# A nanobody against a prophage regulatory protein-like protein

The starting design is a nanobody (VHH) modelled against a prophage regulatory protein-like protein from Pseudomonadota. Its CDR3 loop runs along the target's N-terminal segment, while framework residues rest on the helix that follows.

Target sequence: MPENHLRRPAVEAATGLSRSSLYAMMGSGDFPRPIRIGRRAVAWPESAVLAWLADRPSAVPARK

Starting binder: EVQLLESGGGEVQPGGSLRLSCAASGSTSDYLLSSWYRQAPGKQREWVSVILRTGATYYAESVKGRFTISRDNAKNTLYLQMSSLRAEDTAVYYCARVAPDSSGSSLFVVYWGQGTLVTVKP

Numbering is sequential along each chain rather than by an antibody scheme, and residues are the binder's unless marked as the target's. In CDR3, S106 and F108 pair backbone to backbone with target H5. L33, Y37 and W47 gather around target A13, and L32 lies against target L6 and E46. In CDR2, R53 forms a salt bridge with target E46, while L52 and Y58 touch target L53.

All structures and binding effects here come from computation, not measurement. Each step modifies the running best, initially the starting design, and only improvements are carried forward.

## The CDR loops around the target's helices

Step 1. Would the R53Y/F108Y variant bind the target less well than the running best?

Result: Yes, it is predicted to bind less well. Tyrosine lacks the charge that pairs R53 with target E46, and the other change adds a hydroxyl to the ring beside target N4. Losing the salt bridge is a plausible cause, but the variant has no reliable pose and the two effects cannot be separated.

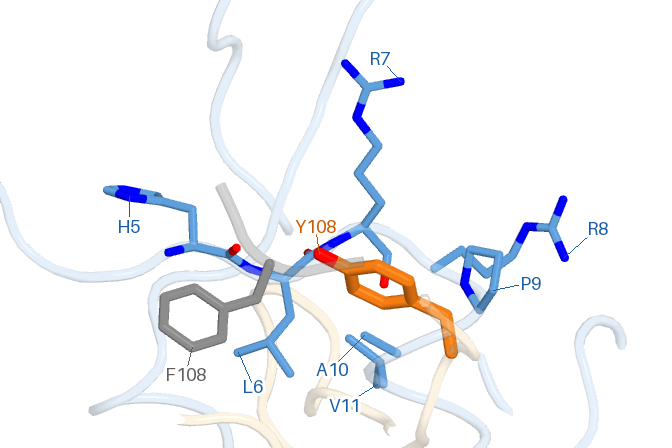
F108Y near target H5, L6 and R7, overlaid on the earlier pose, with the old side chain gray, the new one orange and target residues blue. Each close-up shows one of several predicted models, with close polar atoms joined by dashes; the discussion ignores those that don't recur across predictions.

Step 2. How would L32P/V98L/F108T change the interaction with the target?

Result: It is expected to weaken it. Proline constrains the backbone where L32 meets target L6 and E46, leucine adds bulk beside target A10, and threonine removes the ring resting on target N4. Any of these could hurt, and the variant's placement is too uncertain to say which.

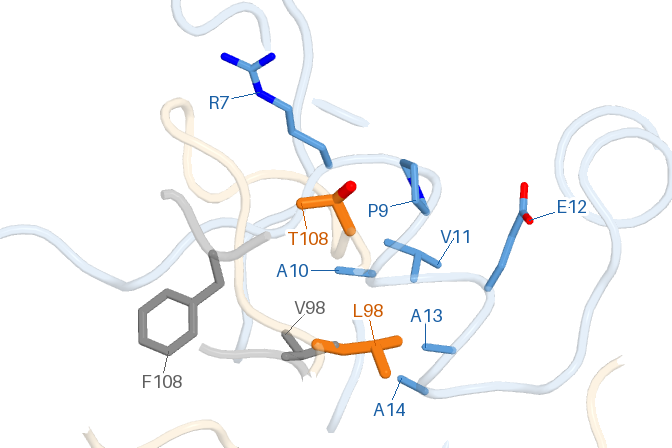
F108T and V98L, overlaid on the earlier pose, with target R7, P9, A10 and A13.

Step 3. What's the verdict on Y58R?

Result: Favourable: predicted binding improves. Arginine keeps the contact with target L53, gives up target A59 and adds a hydrogen bond to the backbone of target P57. Its long stem can lie against leucine while its tip reaches a carbonyl, which probably explains the gain. Y58R is carried forward.

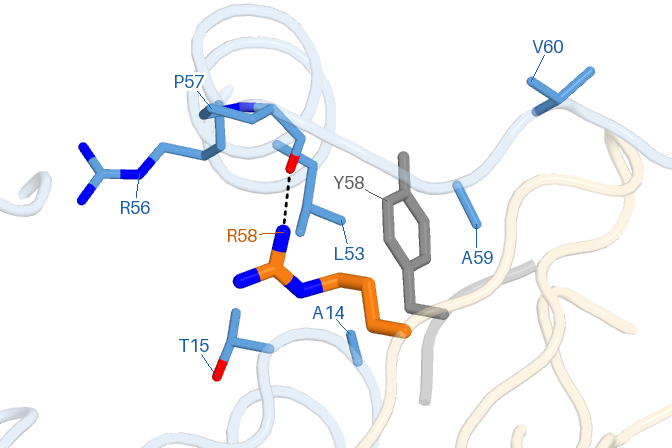
Y58R among target T15, L53, P57 and A59.

Step 4. In what direction, if any, would T57R/V110M move binding to the target?

Result: Sharply downward, in the prediction. T57 only grazes target S58 and A59, whereas V110 sits against target P9 and A10 in the helix. Both replacements are longer and might be hard to accommodate, but no dependable pose shows what happens.

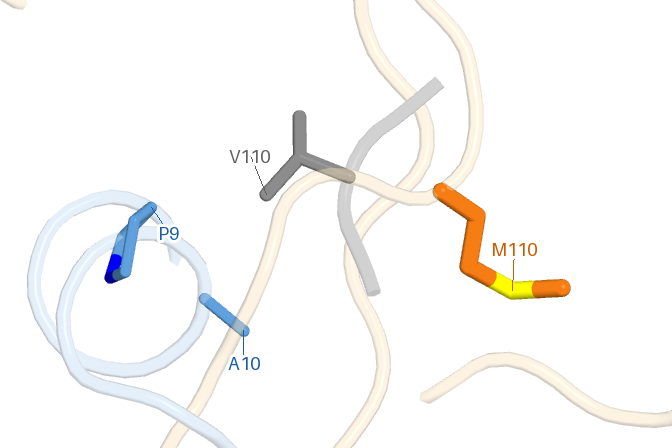
V110M beside target P9 and A10, superimposed on the earlier pose.

Step 5. Say we engineer R58F into the binder. Gain, loss, or no real change in binding?

Result: A predicted loss. Phenylalanine could still cover target L53, but its ring cannot hydrogen-bond to the backbone of target P57. Although the new contacts are uncertain, this suggests that hydrophobic bulk alone does not replace arginine.

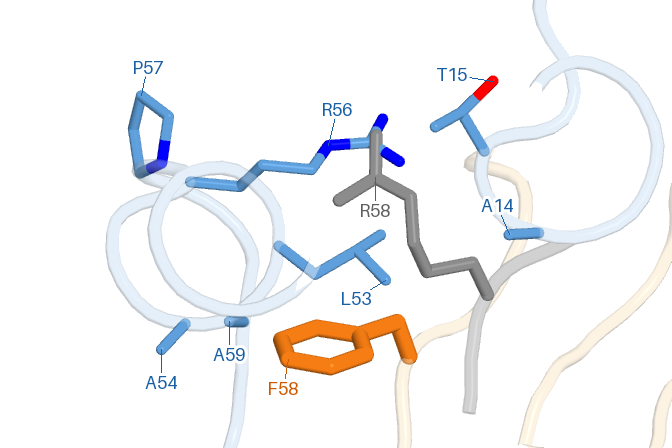
R58F with target L53, R56 and P57.

Step 6. Would R58S/F108S bind less well than the running best?

Result: Yes, modelled binding is weaker. Serine is probably too short to reproduce either the reach of R58 to target L53 and P57 or the packing of F108 against target N4 and L6. The variant cannot be placed confidently, and neither change can be blamed alone.

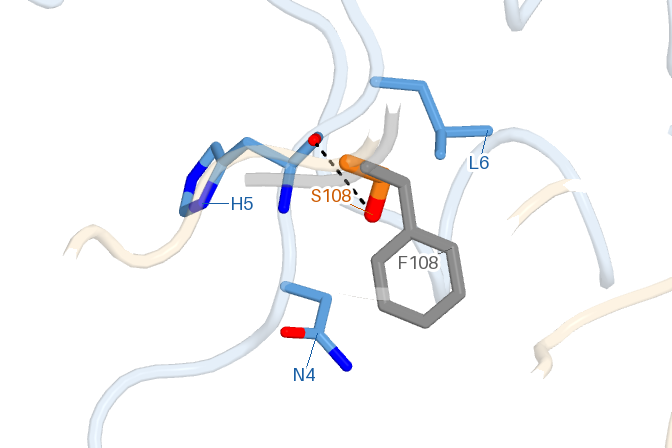
F108S with target N4, H5 and L6.

## CDR3 and the target's N-terminal segment

Step 7. How would P100K/S106M alter the interaction?

Result: It is predicted to strengthen it. P100 has no consistent partner, whereas K100 lies against target N4 and hydrogen-bonds to it. M106 trades serine's hydrogen bond to the target E3 backbone for packing against target E3 and N4, keeping the backbone pairing with target H5. F108 also gains contact with target E46. Broader coverage may explain the improvement, and both changes are kept.

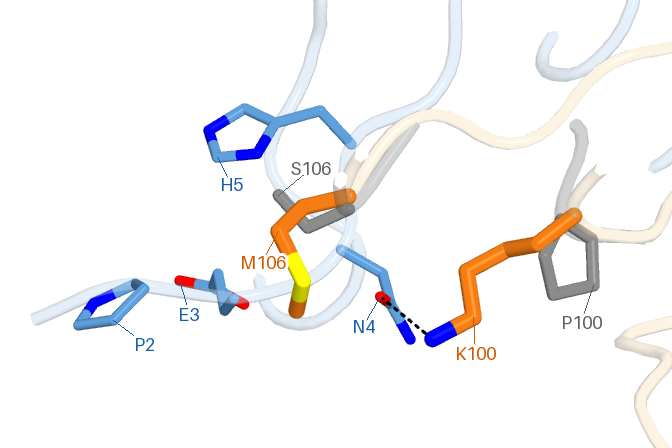
S106M and P100K along target P2, E3, N4 and H5.

Step 8. What's the verdict on V98L/K100A?

Result: Unfavourable, with much weaker predicted binding. Alanine cannot make lysine's hydrogen bond to target N4, and leucine may crowd the spot where V98 meets target A10. No trustworthy pose confirms either idea. As in step 2, V98L comes in company, so its own effect is unresolved.

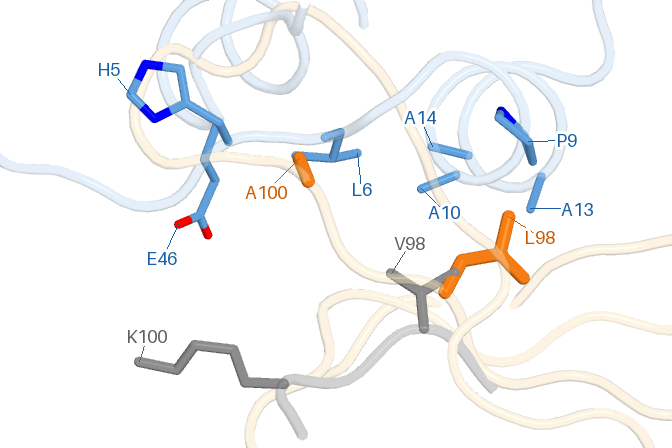
K100A and V98L, laid onto the earlier pose, with target L6, A10 and A13.

Step 9. In what direction, if any, would K100H/M106N move binding?

Result: Upward, as computed. Histidine preserves both the hydrogen bond and the packing with target N4. N106 retains target E3 and the backbone bond to target H5, but no longer touches target N4. These contacts do not explain the gain. Both changes enter the running best.

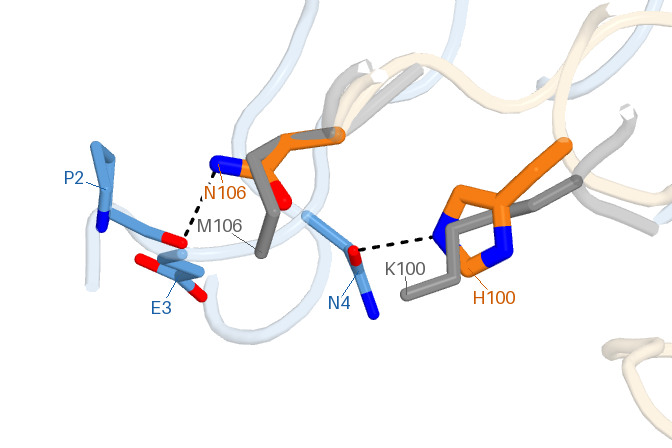
M106N and K100H beside target P2, E3 and N4.

Step 10. Say we build in N106M/F108Y/V110M. Gain, loss, or no real change?

Result: A predicted gain. Y108 keeps phenylalanine's contacts, adds packing against target E46 and hydrogen-bonds to target N4 and E46. Its hydroxyl plausibly suits this polar rim beside target L6. M106 regains packing with target N4 as H100 loses it, and M110 touches target P9 but no longer target A10. All three changes are carried forward, with no separate credit assignable. F108Y and V110M also appear in losing steps 1 and 4, so a grouped loss need not rule out its members.

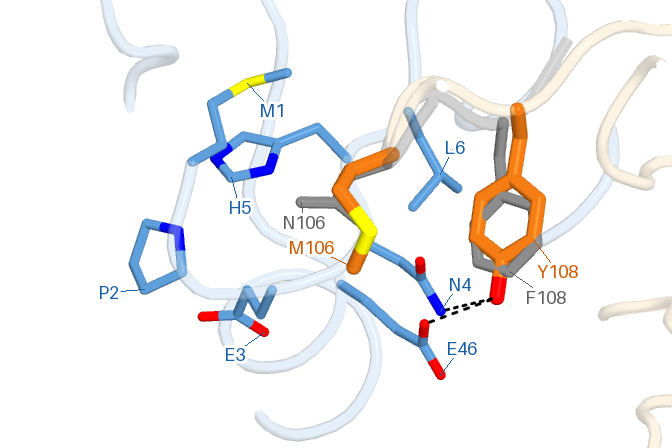
F108Y and N106M with target E3, N4, L6 and E46.

Step 11. Would the Y108S variant bind less well than the running best?

Result: Yes, far less well, by prediction. Serine keeps a hydroxyl but lacks the ring that covers target L6 and carries that group toward target N4 and E46. The pose is uncertain, but the loss suggests that size and reach matter here.

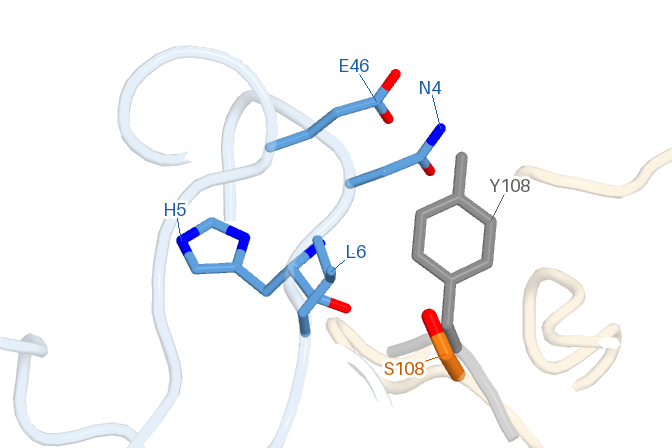
Y108S, overlaid on the earlier pose, near target N4, L6 and E46.

## Around target L6, I37 and E46

Step 12. How would L32V change the interaction with the target?

Result: It is expected to weaken it greatly. L32 spans target L6 and E46, the same patch that Y108 touches. Valine is also hydrophobic, but shorter and branched closer to the backbone, so it may leave a gap. There is no reliable pose to check this against.

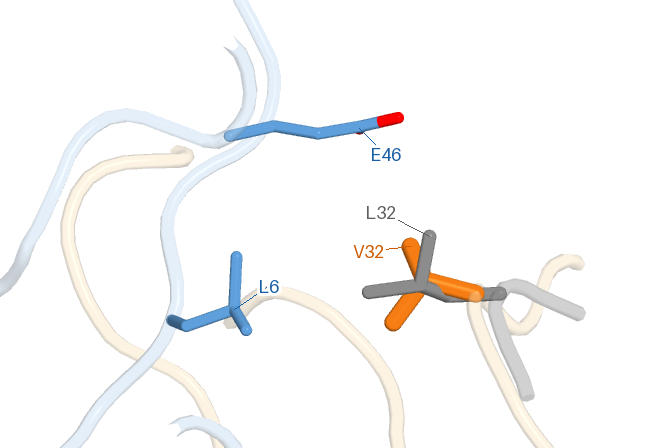
L32V beside target L6 and E46, superimposed on the earlier pose.

Step 13. What's the verdict on V50T/L107Y?

Result: Strongly unfavourable for predicted binding. T50 exchanges valine's packing against target A14 for a hydrogen bond to the target A13 backbone. Meanwhile W47 loses its hydrogen bond and packing with target A13, which M110 now touches. Y107 keeps target H5 and I37 but loses target M1 and R7, and M106 slips off target N4. Together the more polar replacements seem to disturb two well-fitted patches.

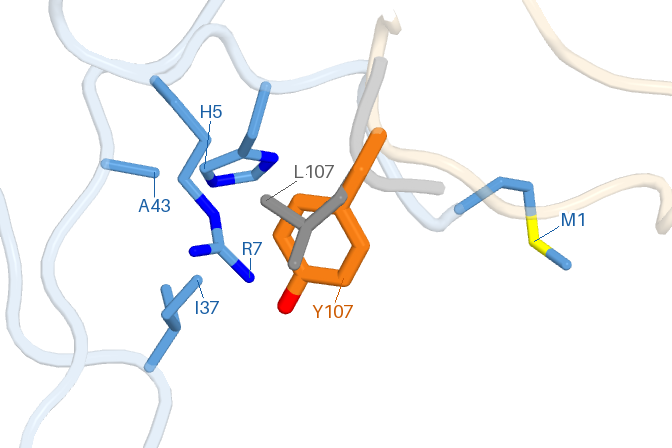
L107Y among target M1, H5, R7 and I37.

Step 14. Which way, if any, would Y108Q move binding?

Result: Far downward, as modelled. Glutamine still touches target N4 and L6 and keeps the backbone bond to target H5. However, the hydrogen bond to target N4 and all its contact with target E46 disappear. M106 also loses its packing, and L107 loses target M1. The rigid tyrosine may therefore help seat the neighbouring residues too.

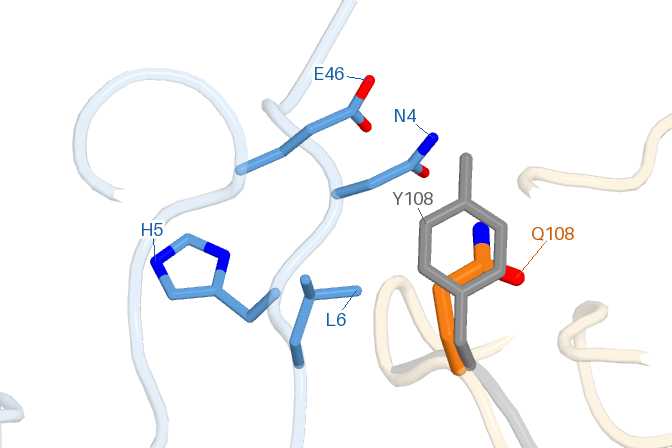
Y108Q with target N4, H5, L6 and E46.

## CDR2 and CDR3 together

Step 15. Say we introduce R58Y/M106S. Gain, loss, or no real change?

Result: A large predicted loss. In the running best, R58 hydrogen-bonds to the backbone of target T15 and touches target L53; tyrosine keeps only the latter contact. S106 preserves the backbone pairing with target H5 but not the packing against target E3 and N4. L107 also loses target M1, and a new contact between M110 and target A13 apparently fails to compensate.

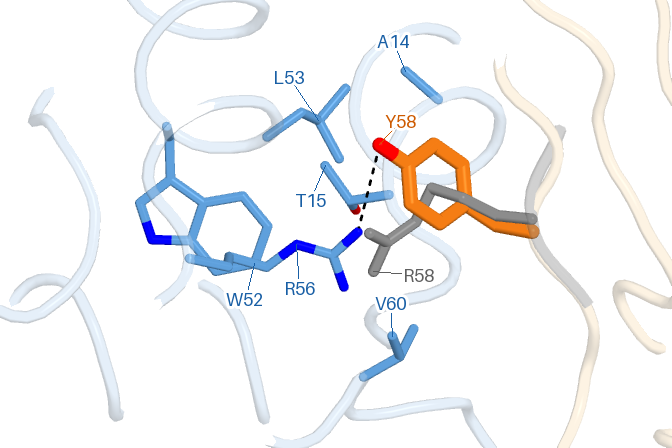
R58Y near target T15, W52 and L53.

Step 16. Would R53K/R58Q/M106T bind less well than the running best?

Result: Yes, predicted binding is much weaker. Despite its positive charge, K53 does not maintain the salt bridge to target E46. Q58 merely brushes target A14, T15 and L53, and T106 packs against target P2 and E3 instead of E3 and N4. L107 loses target M1 and I37, while M110 gains target A13. Shorter side chains may miss the arginines' partners, though the three effects are entangled.

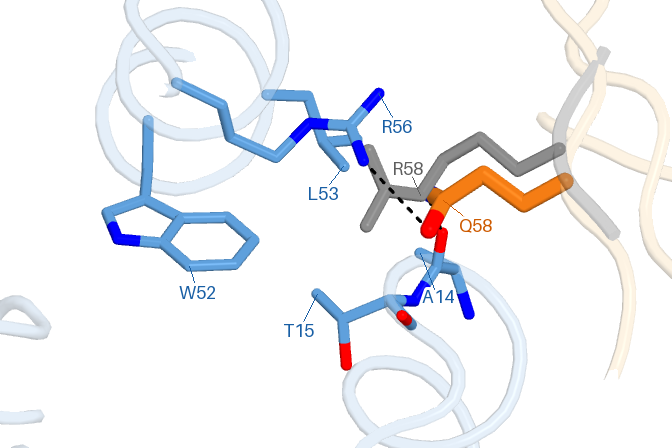
R58Q near target A14, T15 and L53.

## The whole interface

The overall best is the step 10 design, predicted to bind far better than the start, with a confidently modelled interface. It carries Y58R/P100H/S106M/F108Y/V110M.

Final binder: EVQLLESGGGEVQPGGSLRLSCAASGSTSDYLLSSWYRQAPGKQREWVSVILRTGATRYAESVKGRFTISRDNAKNTLYLQMSSLRAEDTAVYYCARVAHDSSGSMLYVMYWGQGTLVTVKP

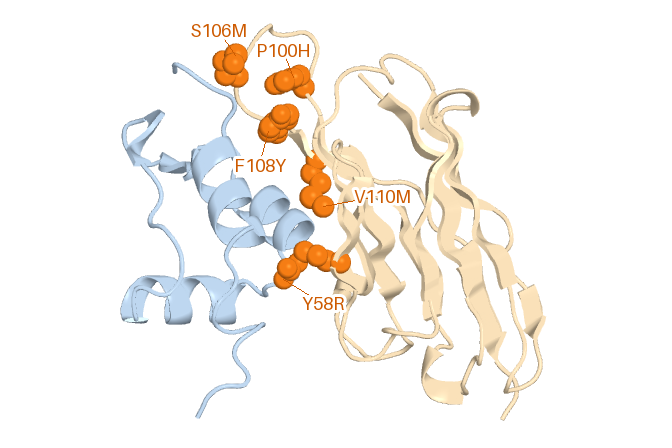
The final complex, with the target pale blue, the binder pale orange and side chains that differ from the start as orange spheres.

The predictions favour a CDR3 that pairs with the backbone of target H5 through positions 106 and 108. Single changes give the clearest support to three side chains: tyrosine at 108, packing against target L6 and bonding to target N4 and E46; leucine at 32, spanning target L6 and E46; and arginine at 58, combining contact with target L53 and a backbone hydrogen bond.

Grouped changes more tentatively favour arginine at 53 for target E46, a hydrogen-bonding residue such as histidine at 100, methionine at 106, leucine at 107 and compact valines at 50 and 98. L33, Y37 and W47 cover the alanine-rich target helix, though none is varied.

The models disfavour shortening position 32, removing the ring at 108 and swapping the arginine at 58 for a purely hydrophobic ring. Keeping a hydroxyl, a charge or hydrophobic character appears insufficient unless the side chain also has the length and shape to reach its partner.